Substitutions in a nanobody designed against lancelet DHRS7

The target was the DHRS7 protein of Branchiostoma lanceolatum, with this sequence: MPDLKEKVAIITGASSGIGRGTAVEFAQLGAHLALTGRNQEKLQATAKACVEAGTPQDKILLVTGDICDEQLQKNLVEQTVQKFGRVDVLVMTLS

The starting nanobody, numbered sequentially along its chain, was: QVQLQESGGGLVQAGGSLRLTCALSERIENLVLLGWFRQPPGKEREFVASLAWSDGKAHYTDSVKGRFTISRDNAENTLYLQMNSLKTEDTAVYYCAALTLTSLRGFRFYYYWGQGTQVTVSS

Backbone model:
């Protein structure tokens, strides 16, 4: 019921499994997305599924890498705030 | 302890202007974003404007674009919100916020919030 219109969510582990499913569900609710995962091709597939679910491609940020790496964490957050100007939700899916 | 203190709120007629100020008590390590949020009467807190710390890029919610300007003064450790062409729907408590990333152990966000300043726009 509650939508996520214009909310910005960072979702880890988004390449497959629960992380991908969560990303698609958030897209259906109108969220703007920052998605991270280790496999770029799988992450791109998740982004495509999110576009099909209703989130415009220009409202999806992909950052490929290992979320356990502190430099990746910093890059992810900086790119997210530079692109979207906010962070509302963090979803940690450990893979 | 980091504290954020807003000032500059008040009562203003529609079409008027106010400038909000947010003083930070000390430098915030690992700062990623400074911003303004507001809570209208009977509604949840909503995003207004932000500055990305690293490149200074500003973002605005659609309803304030062209009317509000966010800026900062690094020398005085201060964030501003210039609000022009105010409307009655801009009536709210305005909060300053600072988003930080803790990088010591685990990936975690922390928001520091001010206590809020009331803005009331009369018709």
């Amino acid at each position: 019921m509650p939508d996520l219109k214009e909310k910005v969510a960072i979702i880890t582990g988004a390449s497959s499994g629960i992380g991908r499913g969560t990303a698609v569900e958030f897209a259906q609710l109108g969220a703007h997305l920052a998605l991270t995962g280790r496999n770029q091709e799988k992450l791109q597939a998740t982004a495509k599924a999110c576009v099909e679910a209703g989130t415009p491609q220009d409202k999806i940020l992909l950052v490929t890498g290992d979320i356990c790496d502190e430099q990746l964490q910093k890059n992810l957050v900086e790119q997210t705030v530079q692109k979207f100007g906010r962070v509302d939700v963090l979803v940690m899916t450990l893979s | 302890q980091v504290q954020l203190q807003e000032s500059g709120g008040g009562l203003v007629q529609a079409g008027g202007s106010l400038r909000l100020t947010c003083a930070l008590s000390e430098r915030i390590e690992n700062l990623v974003l400074l911003g303004w949020f507001r809570q209208p009467p009977g509604k949840e807190r909503e995003f207004v404007a932000s500055l990305a710390w690293s490149d200074g890029k500003a973002h605005y919610t659609d309803s304030v674009k062209g009317r509000f300007t966010i800026s900062r003064d690094n020398a005085e450790n201060t964030l501003y919100l210039q609000m022009n062409s105010l409307k009655t729907e801009d009536t709210a408590v305005y909060y300053c916020a600072a988003l930080t990333l803790t990088s010591l152990r685990g990936f975690r966000f922390y928001y520091y919030w001010g206590q809020g300043t009331q803005v009331t726009v009369s018709s």

Nothing was measured experimentally, and all structures and binding effects are computational predictions.

The first design was S50N/L99T. The binder's S50, in CDR2, had hydrogen-bonded to the backbone of target G85, and L99, in CDR3, had rested on target V87. With this pair applied, predicted binding fell sharply. No reliable placement on the target emerged. Asparagine may have crowded the target's loop, or threonine may have offered V87 too little nonpolar surface.

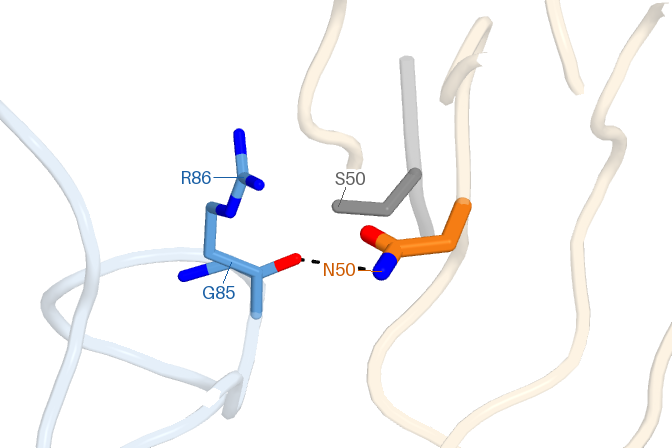
S50N beside target G85 and R86, with the old side chain gray, the new one orange and target residues blue. Each close-up shows one of several predicted models, with close polar atoms joined by dashes; the text goes by what most predictions agree on, which may be fewer bonds.

H59N changed a CDR2 histidine that had hydrogen-bonded to the backbone of target Q82 and K83 and lain against Q82 through G85, where a helix ends. According to the prediction, the binder became worse at holding the target. N59 kept only the G85 contact, and binder F109 lost target V77. Asparagine can form hydrogen bonds, but probably lacked the ring's reach.

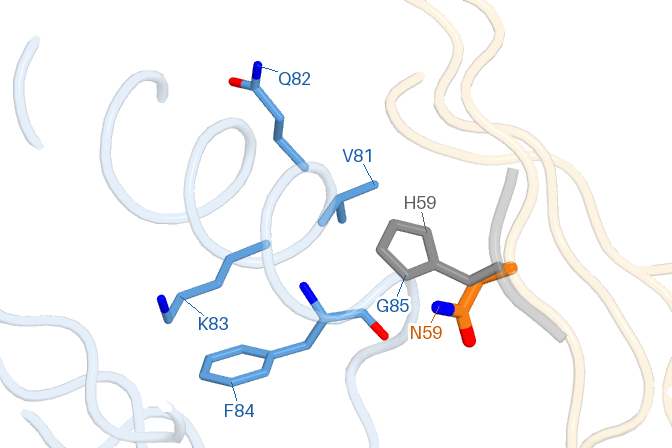
H59N with target residues V81 through G85.

S50L/H59W altered both CDR2 residues that had bonded to the target backbone, S50 at G85 and H59 at Q82 and K83. Predicted affinity, with the running best as reference, decreased greatly. The binding arrangement was uncertain, but leucine has no side-chain hydrogen bonding, and tryptophan may have been too bulky.

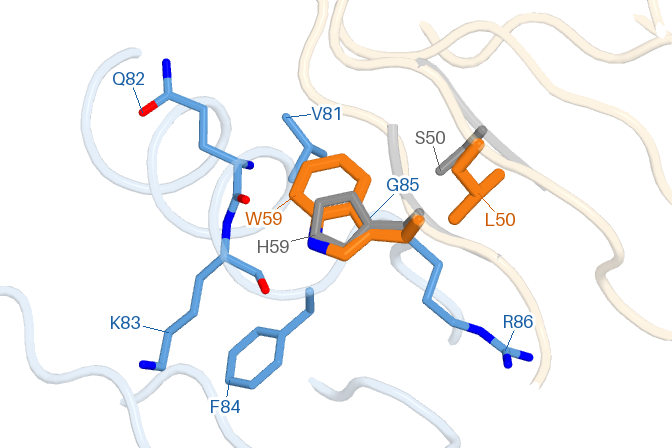
S50L/H59W laid onto the earlier design's pose, with target V81 through R86.

S50K/F109W replaced the serine bonded to target G85 and a CDR3 phenylalanine that had touched target I10, V77, V87 and L90. This variant was expected to bind far worse. It had no dependable pose. Both side chains grew, and lysine brought a positive charge near target R86, so either substitution could have been responsible.

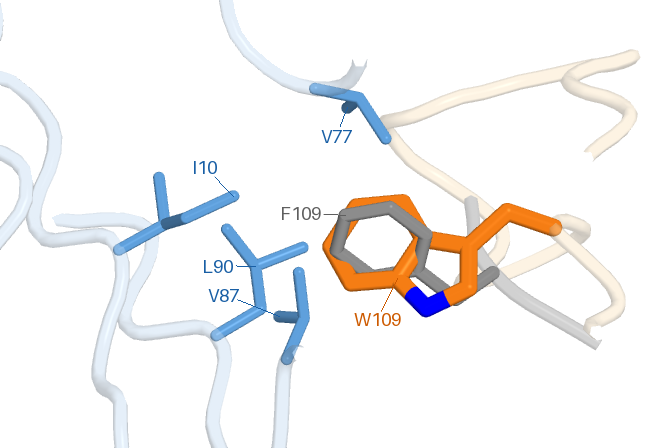
F109W with target I10, V77, V87 and L90.

L33F/Y111T changed a CDR1 leucine lying on target V81 and G85 and a CDR3 tyrosine hydrogen-bonded to the backbone of target V87. When both were applied, computed binding went down steeply. The complex could not be modelled with confidence. Phenylalanine may have crowded the surface, while threonine was perhaps too short to replace the tyrosine's bond.

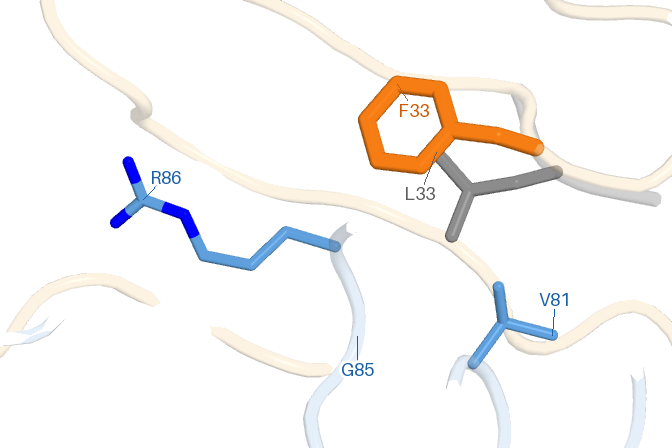
L33F laid onto the earlier design's pose, with target V81, G85 and R86.

V32T/S50Y replaced the CDR1 valine touching target V77 and the serine bonded to target G85. The prediction made this binder much worse at holding the target. Its position was again unresolved. Threonine added polarity to a nonpolar contact, and tyrosine plausibly carried its hydroxyl too far out to substitute for serine's.

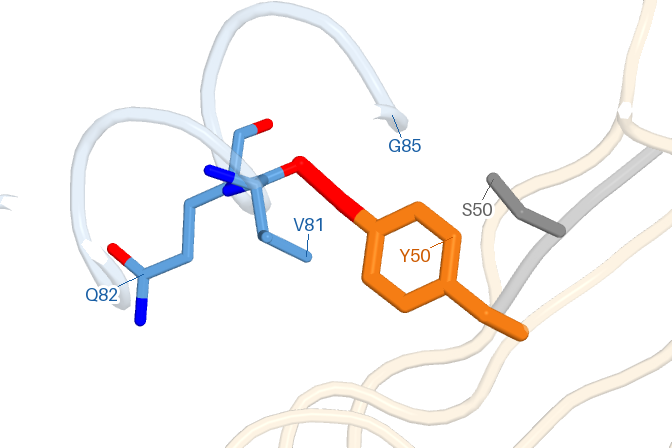
S50Y with target V81, Q82 and G85.

L101I/S103L lay in CDR3, where L101 had contacted target V77 and S103 had only grazed target E70. Predicted affinity increased, and this design became the running best. I101 stayed on V77, while L103 settled against target E70 and K74. Binder L104 gained contact with E70 and a backbone hydrogen bond to target Q73, and F109 traded target I10 and V77 for D88. Leucine probably covered the carbon stems of the charged helix residues, although neither substitution was tested alone.

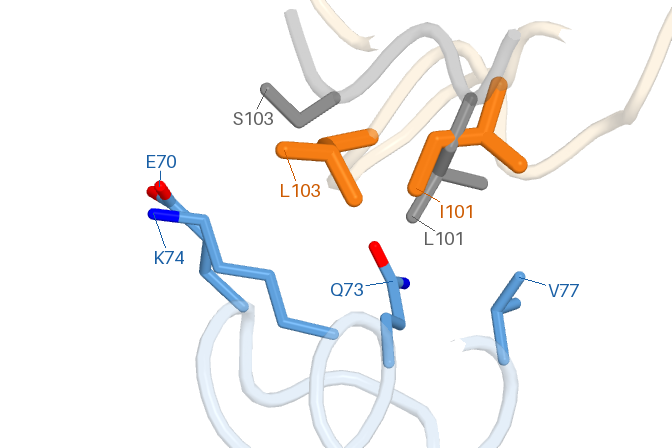
L101I/S103L with target E70, Q73, K74 and V77.

H59M replaced the histidine bonded to the backbone of target Q82 and K83. This variant was predicted to bind worse than the running best. M59 touched target F84 and G85 but made neither bond. Binder K57 gained a hydrogen bond to the Q82 backbone, while A52 lost contact with Q82. Together with H59N, this suggested that the site needed histidine's combination of shape and polarity.

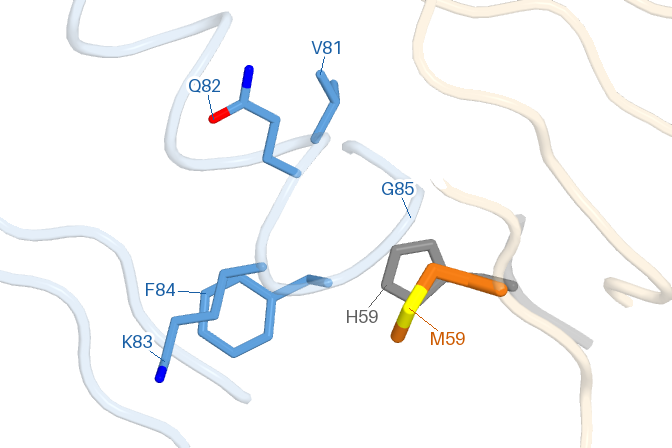
H59M with target V81 through G85.

L104G removed a CDR3 side chain that had leaned on target E70, at a position whose backbone bonded to target Q73. With it applied, predicted binding went up, giving a new running best. G104 kept the backbone bond, and binder L103 gained contact with Q73. Glycine tolerates unusual backbone angles and may have let the loop settle more comfortably on the helix.

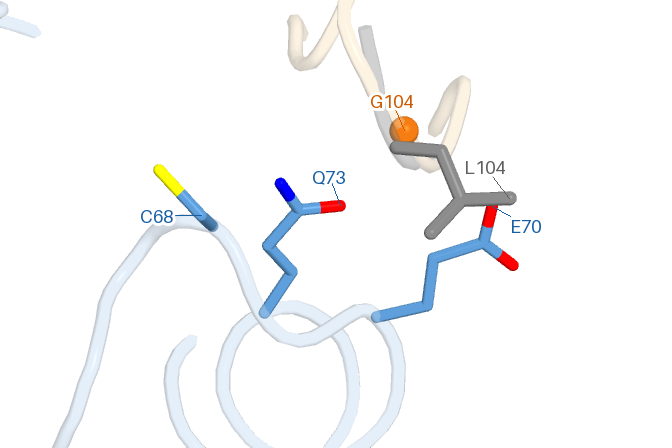
L104G with target C68, E70 and Q73.

A52L/R108K changed a CDR2 alanine against target V81 and Q82 and a CDR3 arginine that only brushed target L90. According to the prediction, the binder held the target about equally well, so the pair was not kept. Both positions retained their partners. Binder S54 lost its hydrogen bond to Q82, D55 exchanged packing for a bond there, and K57 bonded to the Q82 backbone. Binder V32 gained target V81 as L33 lost target G85. These exchanges apparently balanced out.

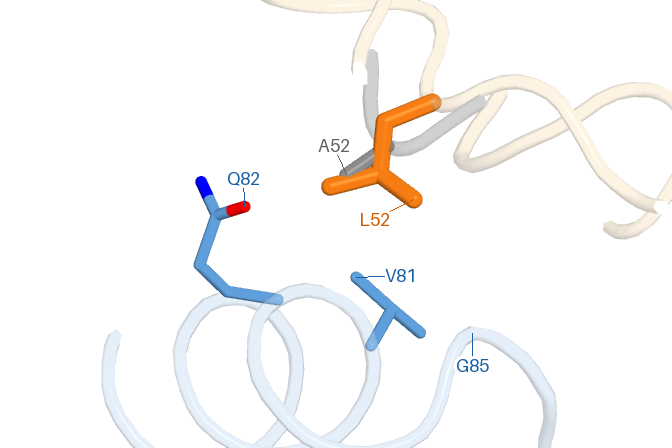
A52L with target V81, Q82 and G85.

S54N/F107R replaced a CDR2 serine hydrogen-bonded to target Q82 and a CDR3 phenylalanine nestled among target I67, Q73, L76, V77, L90 and M92. Computed affinity decreased greatly. N54 merely skimmed target E78 and Q82, and R107 retained only Q73. Binder L103 lost target E70 and Q73, and H59 lost its packing against target K83. A charge was probably ill suited to the largely hydrophobic pocket, though the missing serine bond may also have mattered.

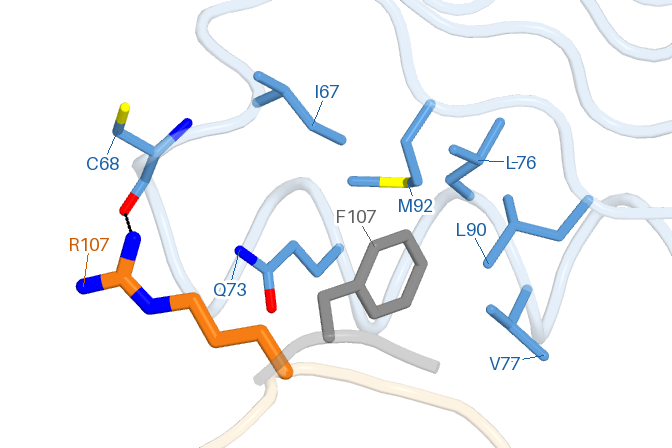
F107R with target I67, Q73, L76, V77, L90 and M92.

D55S/F109H changed a CDR2 aspartate resting on target Q82 and the phenylalanine that now lay along target V87 through L90. This variant was expected to bind about the same, and the running best stood. S55 hydrogen-bonded to Q82, while H109 kept V87 and V89. Binder K57 gained Q82, but S54 lost its bond and A52 lost target V81 and Q82. Gains may have offset losses, and position 109 seemed able to do without phenylalanine.

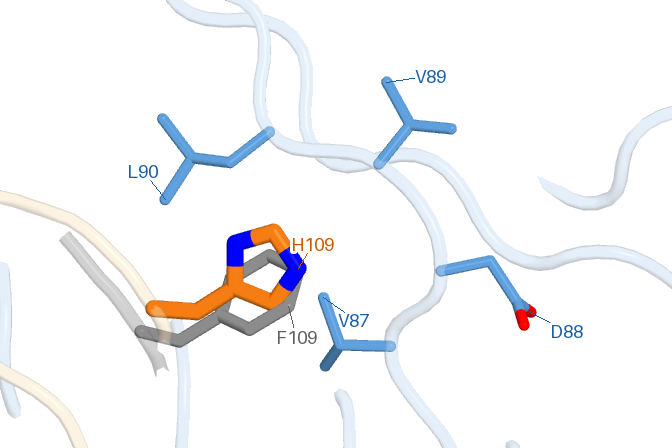
F109H with target V87, D88, V89 and L90.

S50N/F107L replaced the serine bonded to target G85 and the phenylalanine in the pocket lined by target I67, V77, L90 and M92. With both applied, predicted binding dropped sharply. No trustworthy pose resulted. Leucine might have underfilled the pocket, but S50N had already appeared in a similarly poor design, so the cost of F107L remained unknown.

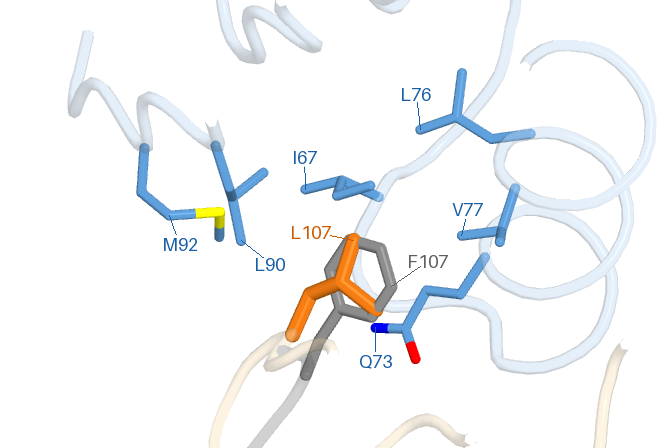
F107L with target I67, Q73, L76, V77, L90 and M92.

L99I moved the branch point of the CDR3 side chain touching target V87. The prediction made the binder worse at holding the target. I99 still met V87, and only binder H59's packing against target K83 was lost. The contacts did little to explain the decline.

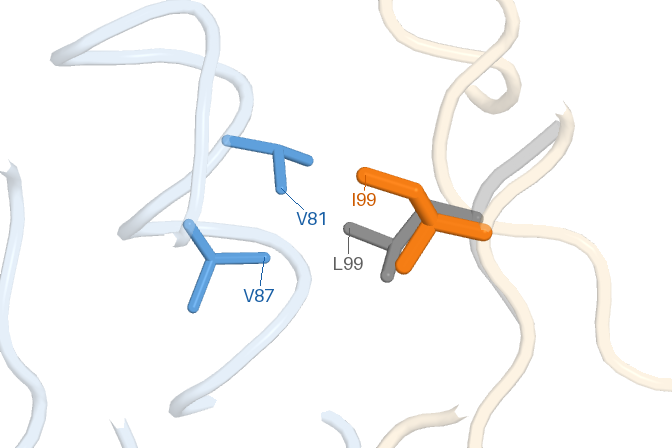
L99I with target V81 and V87.

S50Q/Y111L changed the serine and tyrosine that had bonded to the backbone of target G85 and V87, respectively. Modelled affinity decreased greatly. The binder could not be placed reliably. Leucine's side chain cannot hydrogen-bond, and glutamine, like every replacement for S50 so far, was larger than serine, hinting at a cramped site.

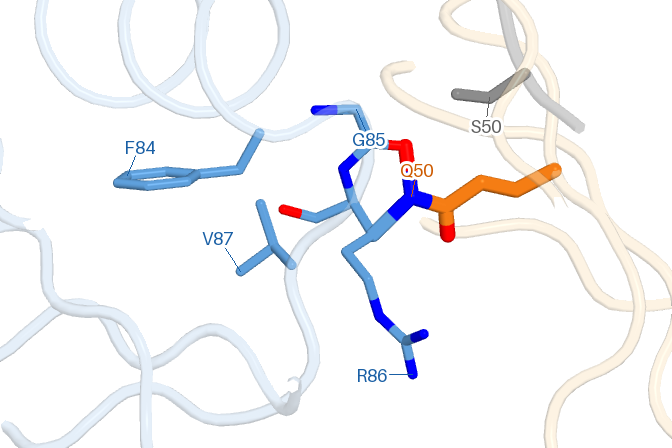
S50Q with target F84, G85, R86 and V87.

A52L alone enlarged the alanine facing target V81 and Q82. This variant was predicted to bind about the same and was not carried forward. L52 kept both partners, and the surrounding contacts shifted just as in A52L/R108K. The leucine therefore appeared to drive that rearrangement, with R108K contributing little.

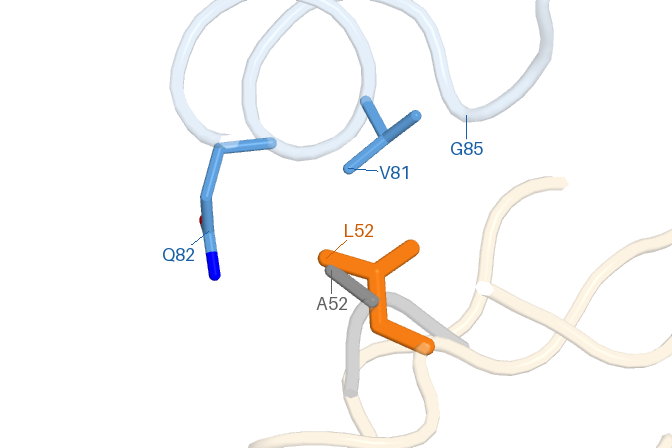
A52L with target V81, Q82 and G85.

D55N/F109L replaced the aspartate on target Q82 and the phenylalanine along target V87 through L90. With these applied, computed binding went up, and the design became the running best. N55 stayed on Q82. L109 kept V87 and L90, left D88 and V89, and reached target V77, while binder F107 lost target L76. Leucine may have fitted better between helix and strand, or removing a negative charge may have helped.

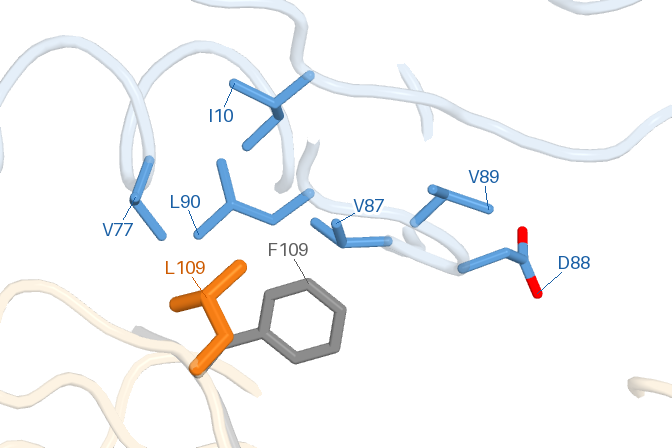
F109L with target I10, V77 and V87 through L90.

L109G removed the leucine side chain bridging target V77, V87 and L90. According to the prediction, the binder became worse at holding the target. G109 hardly reached L90 and left the valines altogether. Unlike position 104, this position seemed to contribute through the surface its side chain covered.

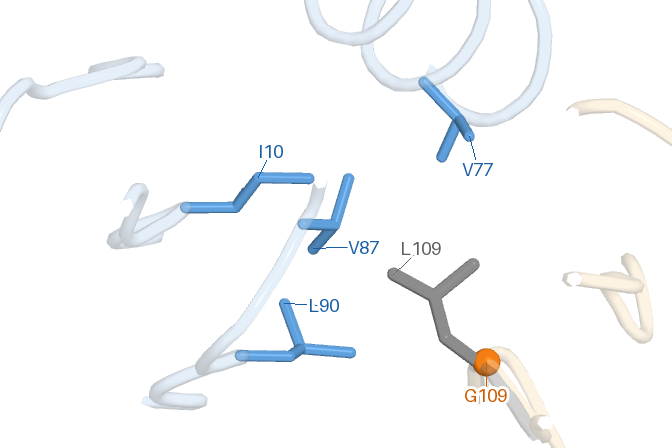
L109G with target I10, V77, V87 and L90.

The best design overall carried D55N/L101I/S103L/L104G/F109L. It was predicted to bind far better than the start, with a confidently modelled interface.

Its sequence was: QVQLQESGGGLVQAGGSLRLTCALSERIENLVLLGWFRQPPGKEREFVASLAWSNGKAHYTDSVKGRFTISRDNAENTLYLQMNSLKTEDTAVYYCAALTITLGRGFRLYYYWGQGTQVTVSS

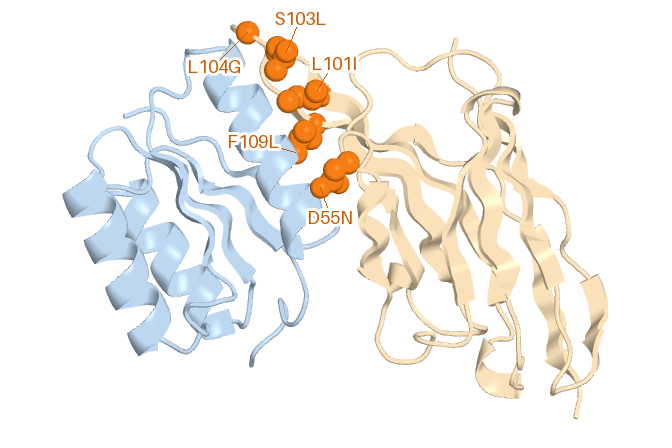
The final complex, with the target pale blue, the binder pale orange and side chains that differ from the start as orange spheres.

Taken together, the predictions favored hydrophobic CDR3 side chains against the target's helix and neighboring strand. Binder F107 filled the pocket around target I67, V77, L90 and M92, L109 bridged V77, V87 and L90, and I101 sat on V77. L103 covered target E70, Q73 and K74, with G104 beside it supplying a backbone bond to Q73. At binder position 99, leucine was preferred to isoleucine against target V87.

Where the target's helix ends and its loop begins, the predictions favored hydrogen bonds to the target backbone: binder H59 to Q82 and K83, S50 to G85, and Y111 to V87. CDR1's V32 and L33 added nonpolar cover on target V77 and V81. The binder's positions 52 and 55, facing target Q82, appeared more tolerant.

The clearest things to avoid, by these predictions, were asparagine or methionine at binder position 59, isoleucine at 99 and glycine at 109. Designs that enlarged S50 or replaced F107 or Y111 all fared far worse, so those residues seemed worth keeping, although each was only ever changed alongside another substitution.